The target is the spermidine/putrescine-binding protein of Pigmentiphaga litoralis: MSYTVTLQDFPDIPANVREQAERRYAKTLERAMGGVDEIGPALKAWMTAEDSSEGDLSDHEKALAVRWQKAAARAQQEGFNGLGEAQEAYFEVRLARH

The starting antibody Fv, numbered sequentially along each chain, is: VH: QVQLQESGPGLVKPSETLSLTCTVSGGSISRIKLYWGWIRQPPGKGLEWIGSIVYFELTNYNPSLKSRVTISVDTSKNQFSLKMNSMTAADTAVYYCARENLKLFGDSLSDLSKYLDYWGQGTLVTVSS VL: QSALTQPPSVSGAPGQRVAISCTGSSAKYRRRRIIHWYQQLPRTAPKLLIYGNDKRASGVPDRFSGSQSGTSASLVITGLQPEDEADYFCQSAPNIASPIVFGTGTKVTVL

Folding the sequences together gives this model.
Amino acid sequence: MSYTVTLQDFPDIPANVREQAERRYAKTLERAMGGVDEIGPALKAWMTAEDSSEGDLSDHEKALAVRWQKAAARAQQEGFNGLGEAQEAYFEVRLARH
Amino acid sequence: QVQLQESGPGLVKPSETLSLTCTVSGGSISRIKLYWGWIRQPPGKGLEWIGSIVYFELTNYNPSLKSRVTISVDTSKNQFSLKMNSMTAADTAVYYCARENLKLFGDSLSDLSKYLDYWGQGTLVTVSS
Amino acid sequence: QSALTQPPSVSGAPGQRVAISCTGSSAKYRRRRIIHWYQQLPRTAPKLLIYGNDKRASGVPDRFSGSQSGTSASLVITGLQPEDEADYFCQSAPNIASPIVFGTGTKVTVL
Repeated sequence: MSYTVTLQDFPDIPANVREQAERRYAKTLERAMGGVDEIGPALKAWMTAEDSSEGDLSDHEKALAVRWQKAAARAQQEGFNGLGEAQEAYFEVRLARH
Repeated sequence: QVQLQESGPGLVKPSETLSLTCTVSGGSISRIKLYWGWIRQPPGKGLEWIGSIVYFELTNYNPSLKSRVTISVDTSKNQFSLKMNSMTAADTAVYYCARENLKLFGDSLSDLSKYLDYWGQGTLVTVSS
Repeated sequence: QSALTQPPSVSGAPGQRVAISCTGSSAKYRRRRIIHWYQQLPRTAPKLLIYGNDKRASGVPDRFSGSQSGTSASLVITGLQPEDEADYFCQSAPNIASPIVFGTGTKVTVL
């Protein structure tokens, strides 16, 4: 399972700056998750953890969802490091299948 | 069913620290996709988000206020709190606590959003010498 | 921080239709925006009115509706009633760590 990170909705960003931000995001995310293998399971658990369905998760899945939420927030901070505040921009994470 | 209630002093002297607490009843504060937020509204003006916290202590702050704001949570009391340093007359406002619900509105992470589904009644904080 | 722009005021007679726009700060963004709406009656806290662009909160009459197209969203009130006189705010928050951003607010006056 691989994944991609793309920086969306940042106005007038040079391609090299955008790519550096995407690499900082991915590196931070992988470090916080302890490697690439946990990213898919954690994102899946987190997507299920809405208020109405959190009760369906095991304790392990809840821990993964919390871990994802912390990792993604830190990755966003590092990805935007040096790019300014109050942007509508965001990092999109997509999982590759099969 | 879920209720939020602000508590704290209504009068603060210039340069002092505002301290407010929000008590949550009718539901648990310890939910993964629920953030607990503070919003203010100067008299006759619009809404300004201050920041929020989730029960595992991940915080988000308004960049314009971040240097003087701390939000904290006490899960044992089902409460969260706001501290705002260096208060001035410009900080006079009604302060609200609110629940922020993080929801996926489609199939992609680009369809995430937060909305405020429960609000406290608000407390007026006046900064006056 | 990004602004969401609303008209300062709109007005209509009872029974009429009014619309409130909510517009992002840059035409360069092409992403569909998720917008929520709040009603603030005089001297009260805001309350959730519409969420996820077009979903009515519990207890909200069907004469309130929301829509989104491109970088702009709209709140429509049909069959305008005297109790609809209030301030209305749009709001966005596009990801986990983004600031919550409120619109500039619109006062609805019932003539």

All structures and outcomes here are computed predictions, not measurements.

## Heavy I32R, S108G and L112F

Would heavy I32R, S108G and L112F hurt the binder's grip? Yes, predicted binding weakens. Heavy R32 forms a salt bridge with target E54 but gives up isoleucine's packing against A49, K62 and V66. Heavy G108 loses serine's hydrogen bond to target R94, while heavy F112 adds target M47 to its W46 contact. The starting design remains the reference, the best so far.

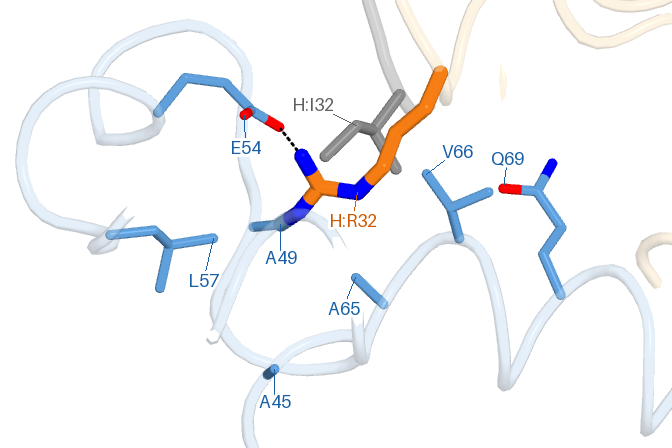
Heavy I32R near target E54, A65 and Q69, with the old side chain gray, the new orange and the target blue. Dashes in these pictures mark polar contacts in a single prediction; the text counts only contacts that most of the models share.

## Heavy L58I, K103L and S110V

If the binder carried heavy L58I, K103L and S110V, would binding strengthen? No, it is predicted to weaken. Heavy L103 cannot keep lysine's salt bridge to target E50. The pose shifts, moving heavy position 58 from target Q69 and A73 to K70, and heavy 110 from target Y90 to V93. No single mutation can be blamed.

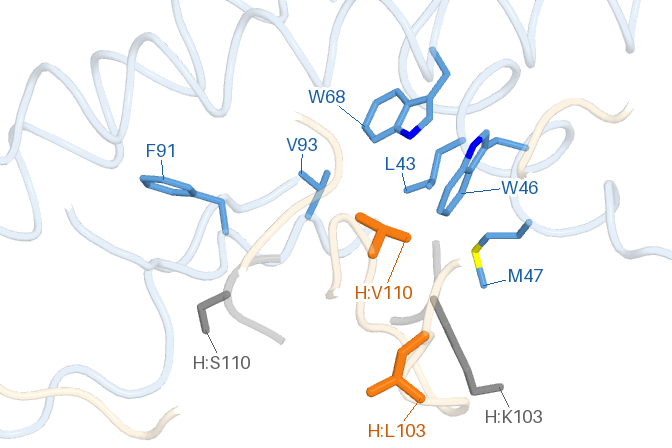
Heavy S110V and K103L with target W46 and V93, the old binder overlaid on the new pose.

## Light Y29F

Is light Y29F predicted to make the better binder? No, a comparable one. Tyrosine lies against target D9, P11 and E88, whereas phenylalanine only grazes E88. Light K28 picks up target P11, perhaps compensating. The reference stays.

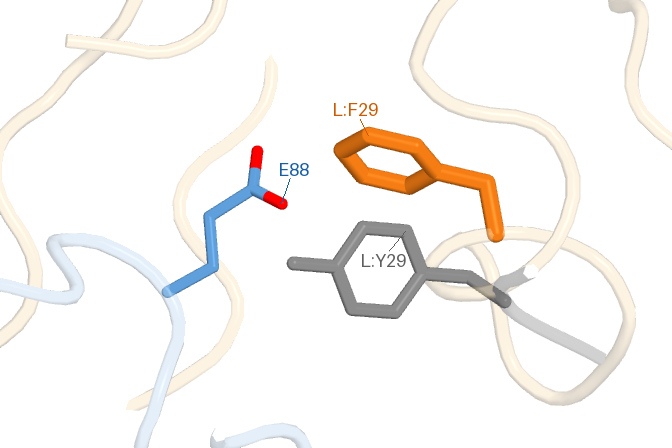
Light Y29F near target E88, the old binder overlaid on the new pose.

## Heavy L112F

Is heavy L112F alone an upgrade? Yes, a predicted upgrade, and the new reference. Leucine in this CDR-H3 position touches only target W46, while the broader ring also covers M47. The extra hydrophobic contact seems to outweigh losses elsewhere, including heavy K103's salt bridge. The first step's setback therefore probably came from the accompanying mutations.

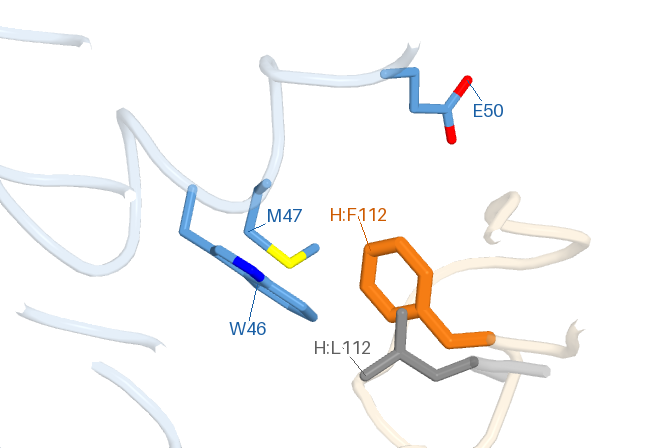
Heavy L112F beside target W46 and M47.

## Light R30K

Is light R30K expected to bind worse? No, about equally. Arginine only brushes target D9 and lysine makes no lasting contact, so little appears to be at stake.

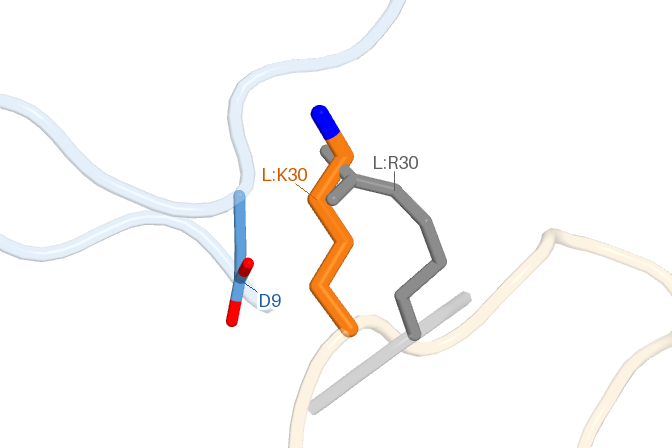
Light R30K near target D9.

## Heavy F56L

Would heavy F56L loosen the grip? No, predicted binding holds steady. Leucine rests on the same helical patch as phenylalanine, target V66, Q69 and K70, suggesting that this CDR-H2 position needs hydrophobic bulk but not necessarily a ring. The reference keeps phenylalanine.

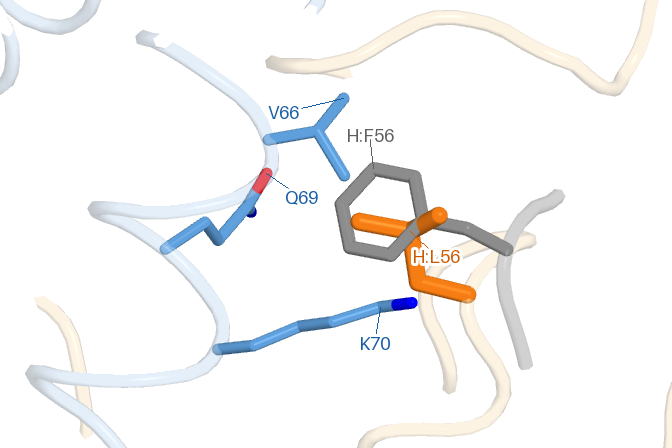
Heavy F56L against target V66, Q69 and K70.

## Heavy L109F, light Y29F and P94K

With heavy L109F plus light Y29F and P94K, would binding get stronger? Yes, the prediction improves, and all three enter the reference. Heavy position 109 trades target W46 and V93 for L43, Y90 and E92, adding a backbone hydrogen bond to E92. Light 29 moves from target E88 to P11. Light K94, replacing a barely engaged proline, forms a salt bridge with target D9 and lies against E88 and Y90. This step cannot apportion the credit.

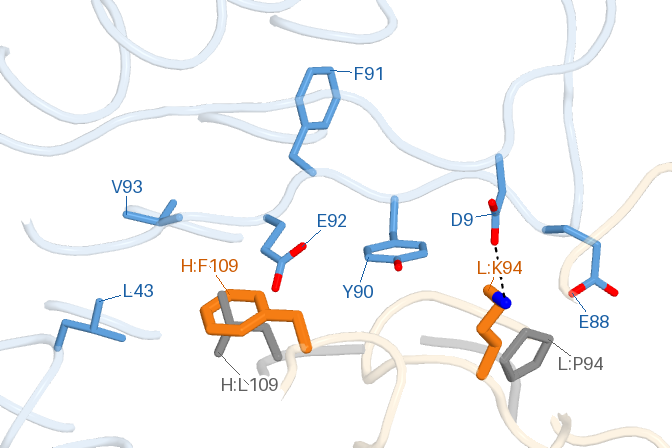
Heavy L109F and light P94K among target D9, L43, Y90 and E92.

## Heavy S110G

Is heavy S110G predicted to be the better binder? Yes, and it becomes the reference. Serine leans on target Y90, whereas glycine hydrogen-bonds to it through the backbone. Nearby, heavy D107 gains a backbone hydrogen bond to target R94, and heavy F109 reaches target W68. Removing the side chain plausibly lets CDR-H3 settle against the target's strand.

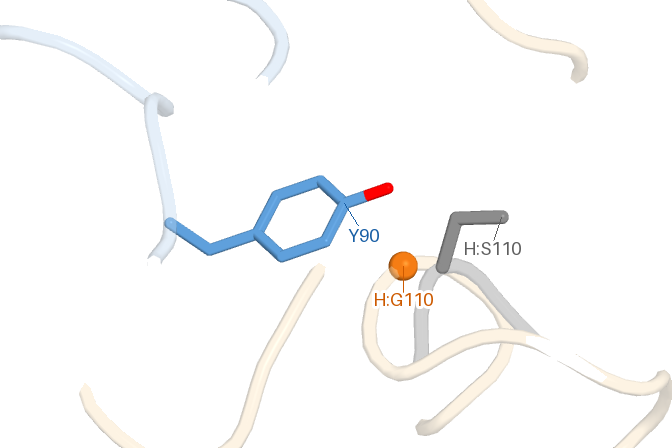
Heavy S110G beside target Y90.

## Heavy R31S

Is heavy R31S an upgrade? No, a predicted downgrade. This CDR-H1 arginine forms salt bridges with target D51 and E54 and hydrogen-bonds to D51's backbone. Serine manages only a hydrogen bond to E54, probably being too short and uncharged to serve both acids.

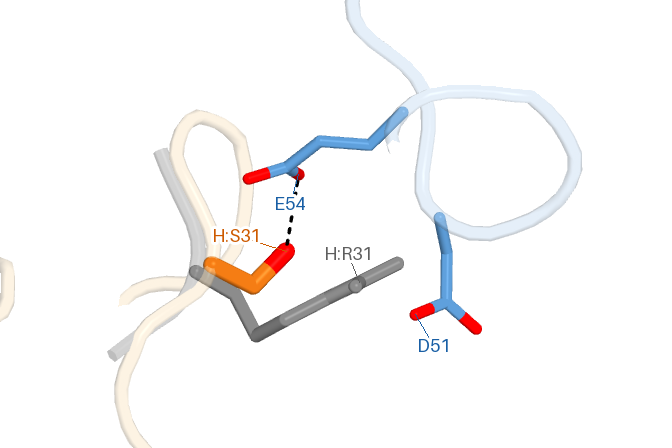
Heavy R31S near target D51 and E54.

## Light K94N

Is light K94N going to bind worse? No, about equally in the prediction, so lysine stays. Asparagine gives up the salt bridge to target D9 and the packing on Y90, and scarcely reaches E88. Those contacts appear dispensable, which hints that heavy L109F mattered more in the earlier trio.

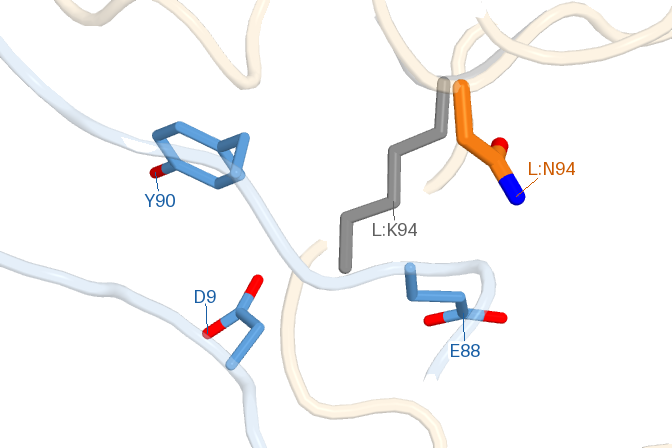
Light K94N near target D9, E88 and Y90.

## Heavy S30T, F56P and R99L

Would heavy S30T, F56P and R99L hurt the grip? Yes, predicted binding weakens. Heavy position 30 stays marginal, but heavy P56 lets go of target Q69, and heavy L99 loses arginine's salt bridge to target D51. Either loss could contribute, as could proline's constraint on the loop.

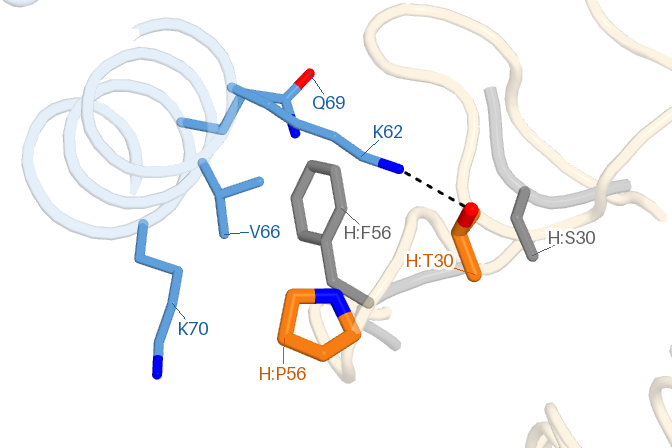
Heavy F56P and S30T near target K62, V66, Q69 and K70.

## Heavy R31S, K103R and F112P

If the binder carried heavy R31S, K103R and F112P, would binding strengthen? No, it is predicted to weaken greatly. Heavy S31 again forfeits both salt bridges, heavy R103 only skims target E50, where lysine packed, and heavy P112 leaves target W46 and M47. The drop exceeds that of heavy R31S alone, plausibly because hydrophobic contact goes too.

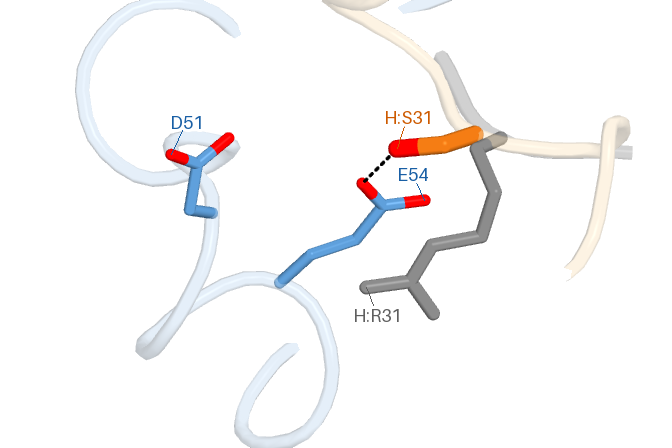
Heavy R31S beside target D51 and E54.

## Heavy F109Y

Is heavy F109Y predicted to bind better? No, worse. By now phenylalanine nestles among target L43, W46, W68, Y90, E92 and V93. Tyrosine loses W68, Y90, V93 and the backbone hydrogen bond to E92. Its hydroxyl probably fits poorly in this largely hydrophobic pocket.

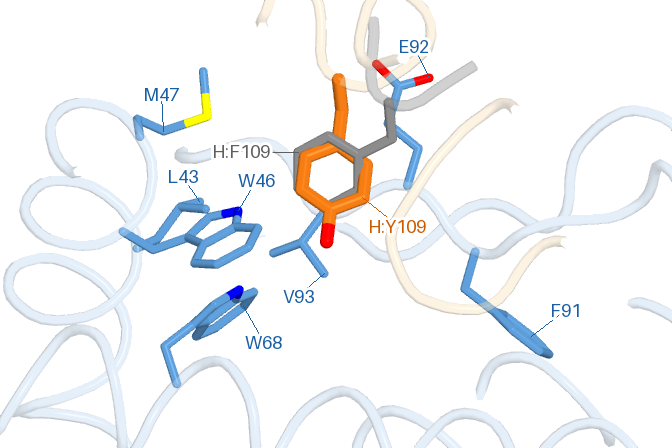
Heavy F109Y among target L43, W46, W68 and V93.

## Heavy F56Q, F109H and F112L

Is combining heavy F56Q, F109H and F112L an upgrade? No, a large predicted downgrade. Heavy Q56 disengages from the target, and heavy L112 drops target M47. Heavy H109 gains a hydrogen bond to target F91's backbone but abandons L43, W46 and W68. The new polar contact apparently cannot repay so much lost packing.

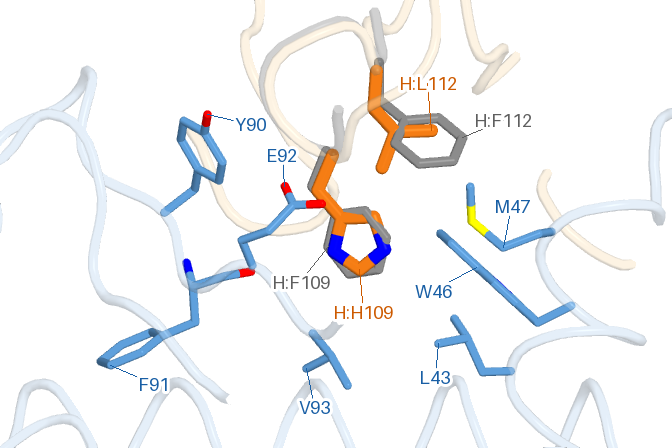
Heavy F109H and F112L near target W46, M47 and F91.

## Heavy F56V, L58H and G110P

Will heavy F56V, L58H and G110P bind worse? Yes, far worse by prediction. Heavy V56 retains only target V66, and heavy H58 exchanges target Q69 and K70 for A73. Heavy P110 touches target Y90 but loses glycine's backbone hydrogen bond, consistent with proline's lack of an amide hydrogen. Their separate costs are unknown.

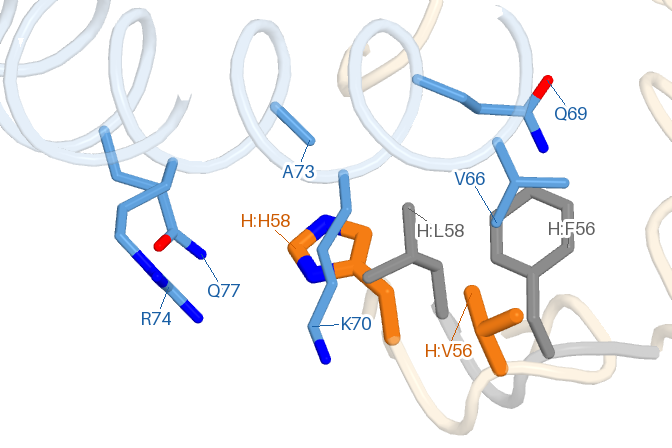
Heavy F56V and L58H along target V66, Q69, K70 and A73.

## Light I96Y

Would light I96Y hurt the grip? No, binding is expected to hold steady, and the reference is unchanged. Both side chains rest against target W46, so the larger ring in CDR-L3 finds no additional partner.

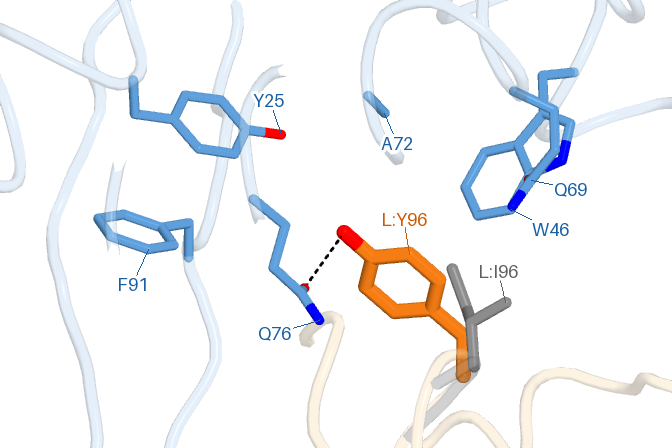
Light I96Y beside target W46.

## Heavy L58I

With heavy L58I alone, would binding strengthen? No, it is predicted to stay about the same, and leucine is kept. Both isomers contact target Q69 and K70, suggesting that the branching matters little here.

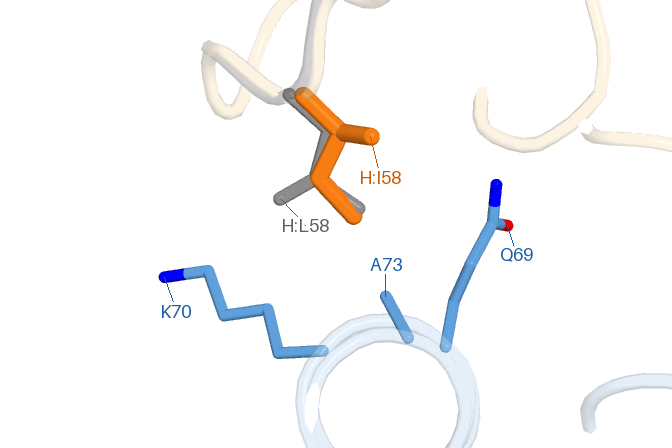
Heavy L58I against target Q69 and K70.

## Heavy Y55R, N101W and light I96V

Do heavy Y55R and N101W with light I96V make a better predicted binder? No, a far worse one. Heavy R55 loses tyrosine's faint touch on target V66, heavy W101 presses on target D51, which asparagine only grazed, and light V96 keeps target W46. Elsewhere, heavy L34 loses target D51 and heavy D107 its bond to target R94. Tryptophan may crowd the loops, but the contacts do not fully explain so large a drop.

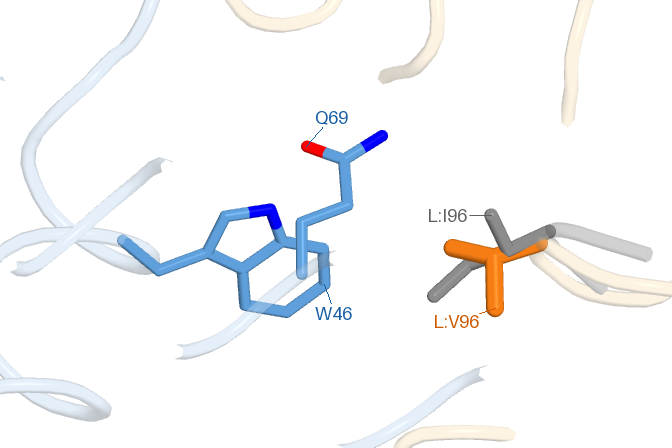
Light I96V near target W46 and Q69.

## What the target wants

The best design, predicted to bind far better than the start, carries heavy L109F, S110G and L112F with light Y29F and P94K: VH: QVQLQESGPGLVKPSETLSLTCTVSGGSISRIKLYWGWIRQPPGKGLEWIGSIVYFELTNYNPSLKSRVTISVDTSKNQFSLKMNSMTAADTAVYYCARENLKLFGDSFGDFSKYLDYWGQGTLVTVSS VL: QSALTQPPSVSGAPGQRVAISCTGSSAKFRRRRIIHWYQQLPRTAPKLLIYGNDKRASGVPDRFSGSQSGTSASLVITGLQPEDEADYFCQSAKNIASPIVFGTGTKVTVL

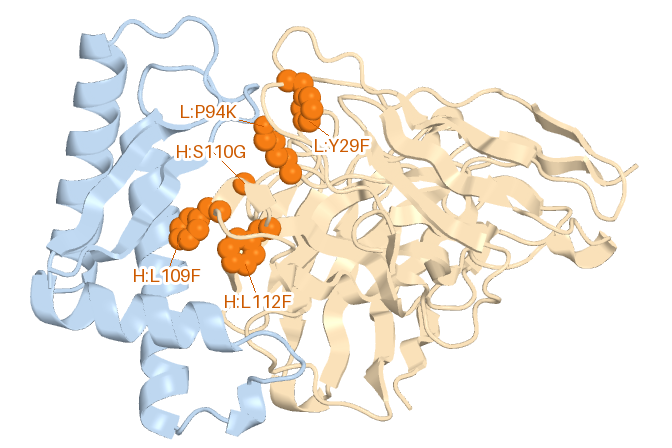
The final complex, target pale blue and binder pale orange, with changed side chains as orange spheres.

The predictions favor a hydrophobic CDR-H3: phenylalanine at heavy 109 between the target's helices and strand, and another at heavy 112 over target W46 and M47. Glycine at heavy 110 suits backbone bonding to target Y90. The target's acidic D51 and E54 favor arginine at heavy 31, with heavy R99 also pairing with D51.

Along the target helix bearing V66, Q69 and K70, the favored designs keep isoleucine at heavy 32, phenylalanine or leucine at heavy 56, and leucine or isoleucine at heavy 58. Light 29, 30, 94 and 96 tolerate the single mutations tried.

The predictions argue against serine at heavy 31 and polar rings at heavy 109. Prolines at heavy 56, 110 or 112, small or polar residues at heavy 56, and tryptophan at heavy 101 also look risky, though each was tried only alongside other mutations.